# Antibody swaps against a spirochete single-stranded DNA-binding protein

The surface this antibody Fv covers runs from the target's N-terminal loop, across several strands that mix hydrophobic and amide side chains, to a helix. The target is a single-stranded DNA-binding protein from an unclassified member of the Spirochaetota, and the sequence may represent only one domain. All structures and outcomes here are computed, with no binding measurements behind them.

Target: MRNFNLAIVEGRLTQDPELRYTQNGTAMCKFSIANNNAYYKDNELQEEVNFFDITTWSKLAEQCNEYLKKGRRVIINGRLRQSKWQDDEGANHSKLSIIGNQVQFLDSQNGQKNIEEQPV

Starting design: VH: EVQLVESGGGLVQPGGSLRLSCAASGFTFDYYFMHWVRQAPGKGLEWVASILPGFGPTYYADSVKGRFTISADTSKNTAYLQMNSLRAEDTAVYYCARPSEENYLLLFLFDYWGQGTLVTVSS VL: DIQMTQSPSSLSASVGDRVTITCRASQSIGFFLAWYQQKPGKAPKLLIYSADTLQSGVPSRFSGSRSGTDFTLTISSLQPEDFATYYCQQSSIFSATFGQGTKVEIK

Co-folded model of the target and the binder:
């Protein structure tokens, strides 16, 4: 039985992505995005930022590493994944991350830079 | 067996309204985005609207925003397209569509299609 | 905002020919592009997704490729059942855009 699990988030990369390969040669690309939000509380503007860790695999991982750089704007479609571990002192830890299924590149650097990635 | 059956098409005057239905069977209805895609006679394909039943995210093409409303009834396994302020350029065969099972989170991947229902907007 | 420019608009070919259809995106879409086949009076059929992955049940004579924002559908040896109209379709997370289509006719 499979439960539904979907996350869609937008943000900008906080640093260049990190590409690795498994022993079987499968690509894995990790990066974080800053997701900004603003709302009013008692007529006062409140701002928050969330940092979401993204992991991508295979063809998508290679695409992300080749195309993405710090500051690049993206929308991520993926699933939430929880990592759990115990530290050396026996304390339990957990962390949520997103396993990306689709990454849409939103070139906001100048709105037109994506055309320059197309060789003639 | 996955089946999608559209109904509700017909002839309507400009400015009129019409509601299309897409009856779904053979799968867990609220696991998949449901889509409407239209094709004007002799023309290409145009995506119209999408919904995730039960959870409610909806998406619309710019050409129909504010005039069309997509909805779904999970108790009836049916998606709907309410079309208001109809124009001649809305004349088309309207298909409903669903993504594949293995890539159900690639939302705009139209693997299963109904047979379509014709909407004609004419004076 | 994303436009898909598909070419040619039509072509004539014989059974056994190698056929190539191209689609260009107006901006980077990664590899999130699909190809569809449509015969008259029928709903479209998904052939290829993610630029180069064959949908289940699609013959291996169909293949897809990507170079930057240029995408290609290739039919290595055209069969009688392949005479149809072909559409490319980009998918963003919130929308989809089709090319105008390429009609493949018997020569």
């Amino acid at each position: 039985m499979r439960n539904f699990n979907l996350a869609i988030v937008e943000g900008r990369l906080t640093q260049d992505p990190e590409l690795r390969y498994t022993q079987n040669g499968t690509a894995m690309c990790k990066f974080s995005i800053a997701n900004n939000n603003a709302y009013y509380k008692d007529n006062e503007l409140q701002e928050e930022v969330n940092f979401f860790d993204i992991t991508t695999w295979s063809k998508l991982a290679e695409q992300c590493n080749e195309y993405l750089k710090k500051g690049r704007r993206v929308i991520i479609n993926g699933r939430l994944r929880q990592s759990k571990w115990q530290d050396d002192e026996g304390a339990n830890h957990s962390k949520l991350s997103i396993i990306g299924n689709q990454v849409q590149f939103l070139d906001s650097q100048n709105g037109q830079k994506n055309i320059e990635e197309q060789p003639v | 067996e996955v089946q999608l059956v559209e109904s509700g098409g017909g002839l309507v005057q400009p400015g009129g309204s019409l509601r299309l239905s897409c009856a779904a069977s053979g799968f867990t209805f609220d696991y998949y985005f449901m889509h409407w895609v239209r094709q004007a006679p002799g023309k290409g394909l145009e995506w119209v609207a999408s919904i995730l039943p039960g959870f409610g995210p909806t998406y619309y093409a710019d050409s129909v925003k504010g005039r069309f409303t997509i909805s779904a009834d999970t108790s009836k396994n049916t998606a709907y397209l309410q079309m208001n302020s109809l124009r001649a350029e809305d004349t088309a065969v309207y298909y409903c569509a669903r993504p594949s099972e293995e890539n159900y989170l690639l939302l705009f991947l139209f693997d299963y299609w109904g047979q379509g229902t014709l909407v004609t907007v004419s004076s | 905002d994303i436009q898909m420019t598909q070419s040619p608009s039509s072509l004539s070919a014989s059974v056994g020919d190698r056929v190539t259809i191209t689609c260009r995106a107006s901006q980077s879409i990664g590899f999130f592009l699909a190809w569809y086949q449509q015969k008259p009076g029928k709903a479209p059929k998904l052939l290829i997704y993610s630029a180069d992955t064959l949908q289940s049940g699609v013959p291996s004579r169909f293949s897809g490729s990507r170079s930057g924002t240029d995408f290609t559908l290739t039919i290595s040896s055209l069969q009688p059942e392949d005479f149809a109209t072909y559409y490319c379709q980009q998918s963003s997370i919130f929308s989809a855009t089709f090319g105008q289509g390429t009609k493949v006719e018997i020569k």

Antibody residues carry H: for the heavy chain or L: for the light chain, and are numbered sequentially along each. Residues without a prefix belong to the target.

At the start, the heavy chain covers R2, F4 and L6 in the loop and reaches strand residues N77 and N101. CDR-L3 lies on the strands from I8 and I75 across to Q102 and Q104, while the other light-chain contacts fall on K59, L60 and Q63 in the helix.

## L:D52S + L:S92L

This pair of swaps is computed to be unfavorable, and the design has no reliable docked structure. Beforehand, L:D52 in CDR-L2 forms a salt bridge with K59, and L:S92 in CDR-L3 only grazes Q102 and Q104. Losing the negative charge is a plausible cost, but this design cannot separate the two swaps.

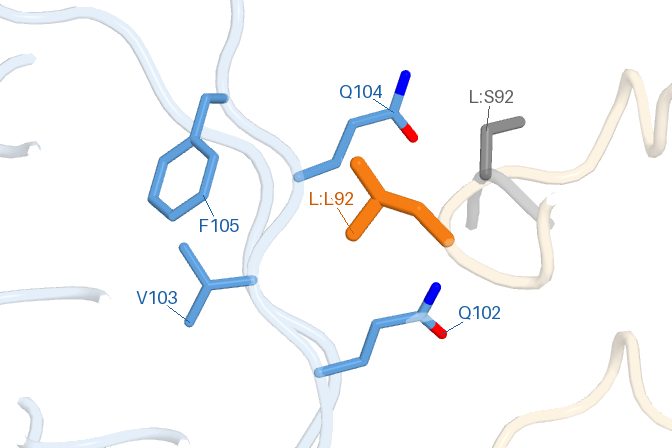
L:S92L near Q102, V103, Q104 and F105, with the variant overlaid on the earlier pose, the old side chain gray, the new one orange and target residues blue. Throughout, dashed lines are the polar contacts of just the one model drawn; some don't hold up in repeat predictions, and the text doesn't count them.

## H:L106F

Predicted affinity is lower with phenylalanine at this CDR-H3 position. The original leucine makes only marginal contact with N101 and Q102. The variant's placement is too uncertain to show what the ring does, so the contacts leave the loss unexplained.

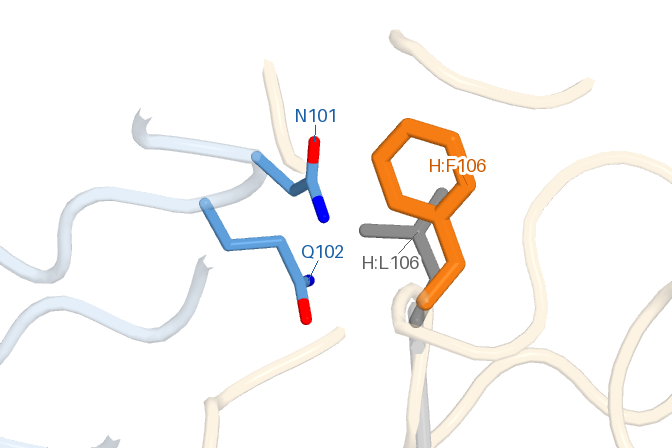
H:L106F beside N101 and Q102.

## L:F32G

Glycine here in CDR-L1 is computed to be unfavorable, again without a dependable pose. L:F32 rests against L60 and Q102, spanning helix and strand. Glycine offers no side chain to either and makes the loop more flexible, which may account for the result. The starting design remains the best design so far.

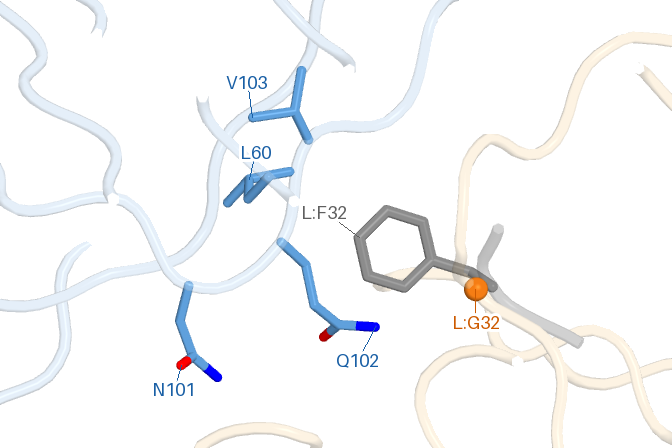
L:F32G with L60, N101, Q102 and V103.

## L:S28L

This CDR-L1 swap raises predicted affinity and gives the best design so far. Serine scarcely reaches Y67 and E117, whereas leucine packs against Y67 and F105. The gain probably comes from covering these two aromatic side chains, which a small polar residue does poorly.

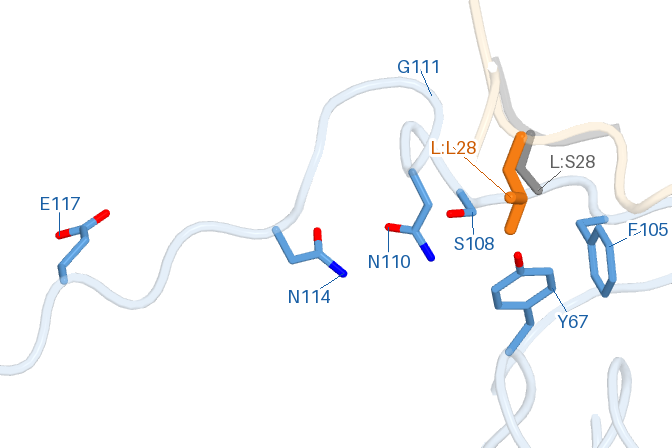
L:S28L at Y67 and F105, with nearby residues including E117.

## L:F32N

Added to L:S28L, asparagine is computed to be favorable and is carried forward. The position gives up its packing on L60, as does neighboring L:F31. However, L:N32 stays against Q102 and hydrogen-bonds both to that residue and to the backbone of V103.

An amide can donate and accept hydrogen bonds, which suits a glutamine and an exposed strand backbone. Taken with the glycine result, this suggests that the position needs a side chain able to engage the strand, though it need not be large.

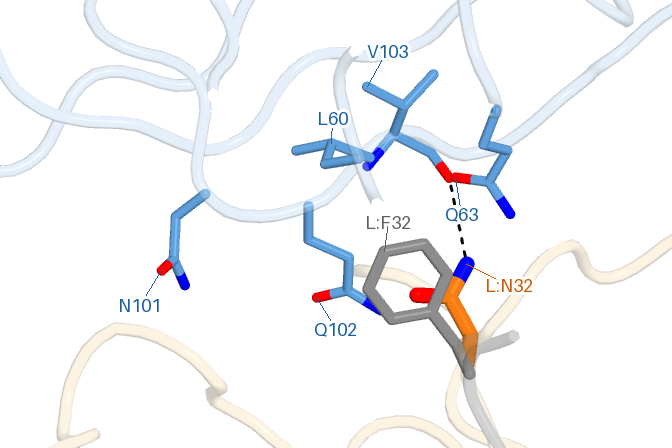
L:F32N with L60, Q63, Q102 and V103.

## L:I93L

Predicted affinity falls with this conservative CDR-L3 swap. Isoleucine packs against I8, I75, I76, N77, Q102 and Q104. Leucine keeps the backbone hydrogen bond to Q104, but its packing shrinks to I75 and N77. Since the two are isomers, shape is the likely cause: branching next to the backbone seems to fit these strands better.

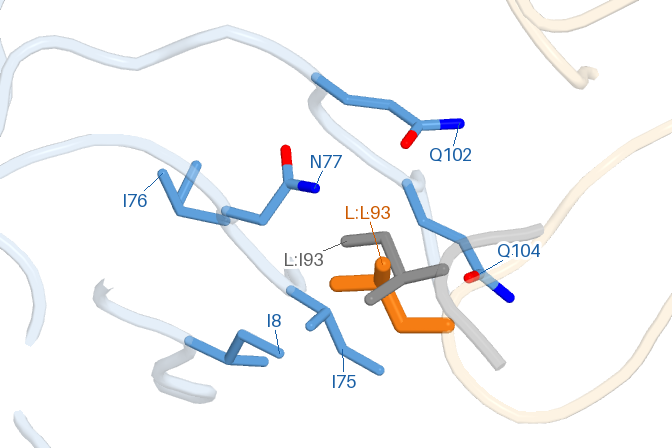
L:I93L against I8, I75, I76, N77, Q102 and Q104.

## H:Y31L

Leucine at this CDR-H1 position leaves predicted affinity about the same, and tyrosine is retained. In the best design so far, H:Y31 packs on F4 instead of making its initial hydrogen bond to the R2 backbone. Leucine packs on F4 too, so either nonpolar surface appears adequate.

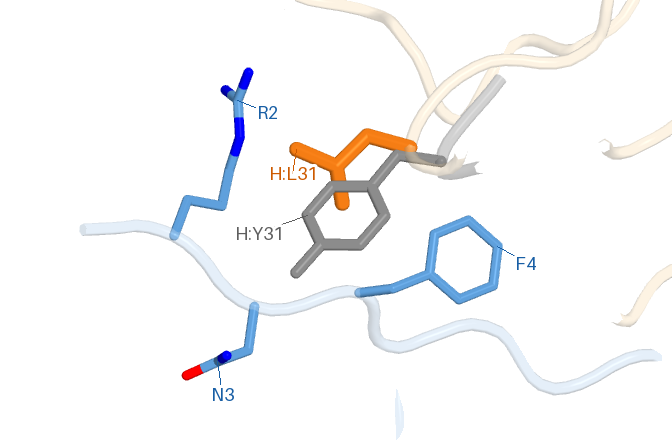
H:Y31L beside R2, N3 and F4.

## L:S91K

Lysine in this part of CDR-L3 is computed to be unfavorable. The backbone of L:S91 hydrogen-bonds to Q102, while L:K91 loses that bond and hardly contacts the glutamine. The packing of H:Y31 on F4 also disappears. Because lysine has the same backbone groups as serine, the long, charged side chain probably shifts the loop or the overall docking.

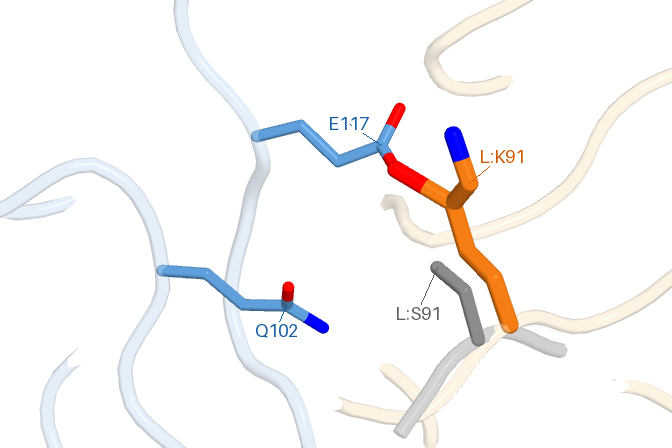
L:S91K with Q102 and E117.

## L:S92L

On its own, this swap makes no appreciable difference to predicted affinity and is not kept. Leucine turns serine's glancing contact with Q102 and Q104 into packing on Q104, with no evident benefit. That points toward L:D52S as the more likely liability in the earlier pair, although the surrounding design has since changed.

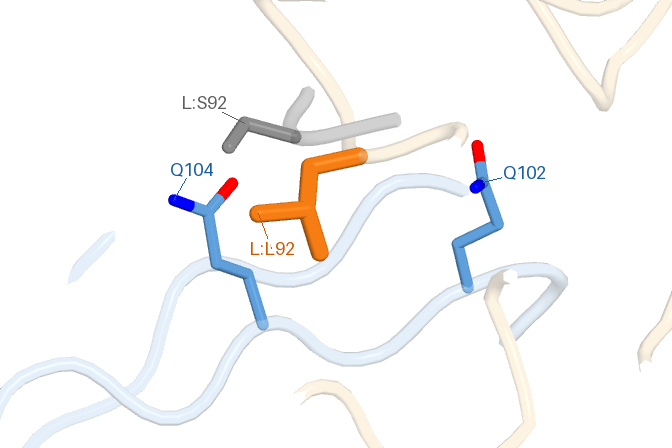
L:S92L next to Q102 and Q104.

## L:L28F

Predicted affinity is higher with phenylalanine, making this the best design so far. The ring keeps leucine's packing on Y67 and F105 and extends it to Q63. The progression from serine through leucine to phenylalanine suggests that this patch rewards a broad nonpolar surface.

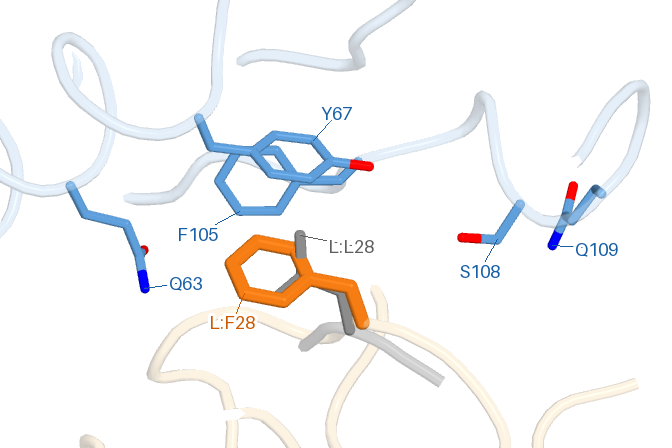
L:L28F with Q63, Y67 and F105.

## H:G54A + H:L106F + L:F31L + L:S92L

Together these swaps are computed to be favorable, and all are carried forward. In CDR-L1, L:L31 keeps the former ring's packing on K59 and Q63, regains L60 and adds a backbone hydrogen bond to Q63. H:F106 packs on N101 and Q102, where leucine in the preceding best packs only on Q102. L:L92 again lies against Q104. Position H:54 in CDR-H2 has no persistent target contact before or after.

Elsewhere, H:Y104 gains a hydrogen bond to the N5 backbone and L:D52 adds packing on K59. In exchange, H:F55 leaves F4, L:N32 stops packing on Q102, and L:S50 loses a backbone hydrogen bond to K59.

No single swap can take the credit. H:L106F alone lowers predicted affinity in the starting design, so either its effect depends on context or the other swaps outweigh it.

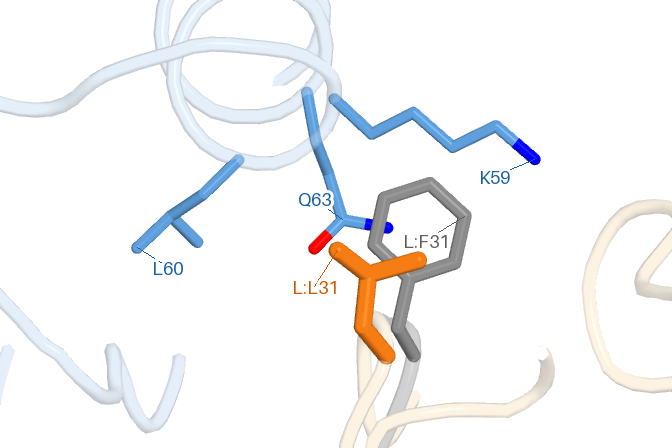
L:F31L against K59, L60 and Q63.

## H:L105S

This CDR-H3 swap is computed to be roughly neutral, so leucine stays. Serine gives up packing on L6, G78, R79 and N101, but keeps the backbone hydrogen bond to N77 and adds a hydrogen bond to N101. H:Y104 also picks up packing on N5, and L:F28 on G111. These new contacts may offset the lost hydrophobic surface.

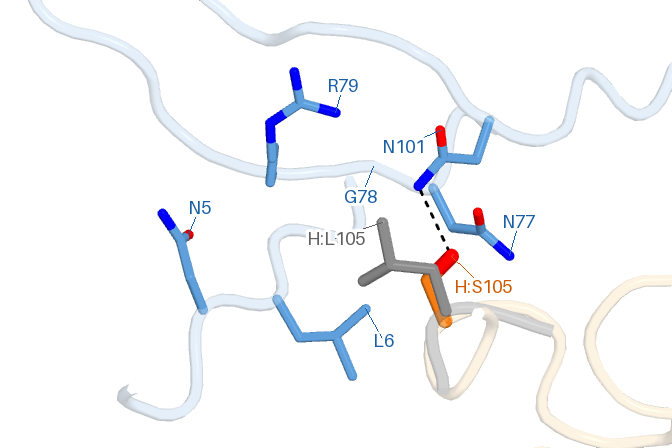
H:L105S among N5, L6, N77, G78, R79 and N101.

## L:D52W

Tryptophan lowers predicted affinity relative to the best design so far. It packs against K59, as aspartate does, but cannot form the salt bridge. Both designs that remove this carboxylate fare worse, one with a small replacement and one with a large, which suggests that charge pairing is what matters.

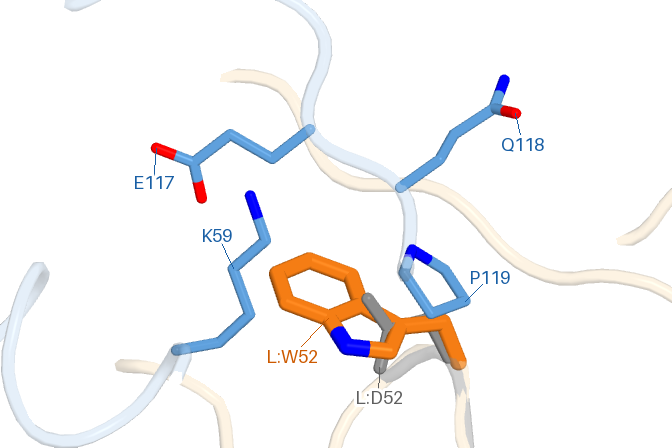
L:D52W near K59, E117, Q118 and P119, with the old binder overlaid on the new pose.

## H:P57L + L:S91H

The combination is computed to be favorable, and both swaps are kept. L:H91 preserves the backbone hydrogen bond to Q102 and adds another through its side chain. Position H:57 in CDR-H2 makes no lasting target contact as proline or leucine.

Histidine offers the more visible explanation, but an indirect effect of removing proline cannot be excluded. Its fit also suggests that size alone is not the problem with lysine at L:91.

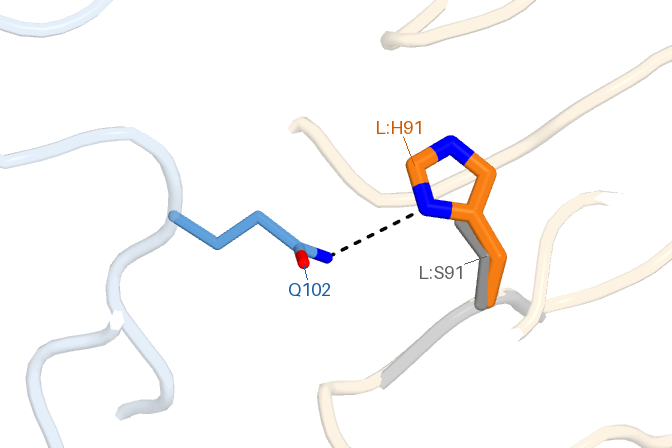
L:S91H beside Q102.

## The resulting design

This last design is the best overall, with far higher predicted affinity than the start and a confidently modelled interface. It carries H:G54A + H:P57L + H:L106F + L:S28F + L:F31L + L:F32N + L:S91H + L:S92L.

Final design: VH: EVQLVESGGGLVQPGGSLRLSCAASGFTFDYYFMHWVRQAPGKGLEWVASILPAFGLTYYADSVKGRFTISADTSKNTAYLQMNSLRAEDTAVYYCARPSEENYLFLFLFDYWGQGTLVTVSS VL: DIQMTQSPSSLSASVGDRVTITCRASQFIGLNLAWYQQKPGKAPKLLIYSADTLQSGVPSRFSGSRSGTDFTLTISSLQPEDFATYYCQQHLIFSATFGQGTKVEIK

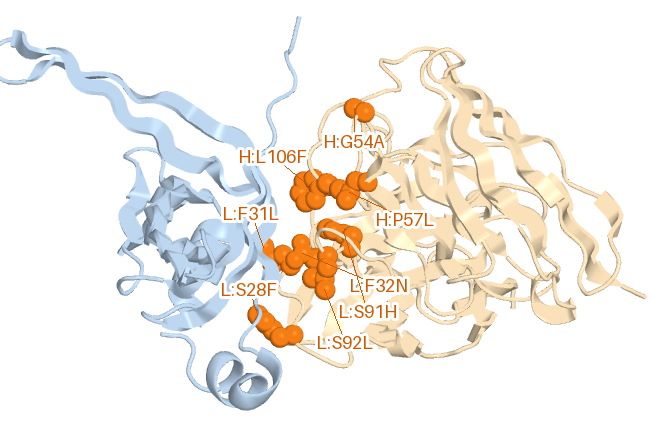
The final complex, with the target pale blue, the binder pale orange and side chains that differ from the start shown as orange spheres.

## What this target wants from a binder

On the strands, the predictions favor hydrogen bonding around Q102 next to closely fitted hydrophobic packing. Asparagine at L:32 engages Q102 and the V103 backbone, and histidine at L:91, tested only in a pair, also bonds to Q102. Isoleucine at L:93 covers I75, N77, Q102 and Q104, with L:F94 on I8.

Along the helix, they favor an aromatic ring at L:28 over Y67 and F105, and aspartate at L:52 opposite K59. Leucine at L:31 fits against K59, L60 and Q63, though its separate contribution is unknown.

The heavy chain appears more tolerant where single swaps keep a defined pose: H:31 accepts tyrosine or leucine against F4, and H:105 accepts leucine or serine while its backbone bonds to N77. In the final model, H:E101 forms a salt bridge with R2 and H:Y104 packs against it, but neither position is varied.

The predictions argue against removing the charge at L:52, and against glycine at L:32, lysine at L:91 or leucine at L:93. Phenylalanine at H:106 has support only alongside other swaps.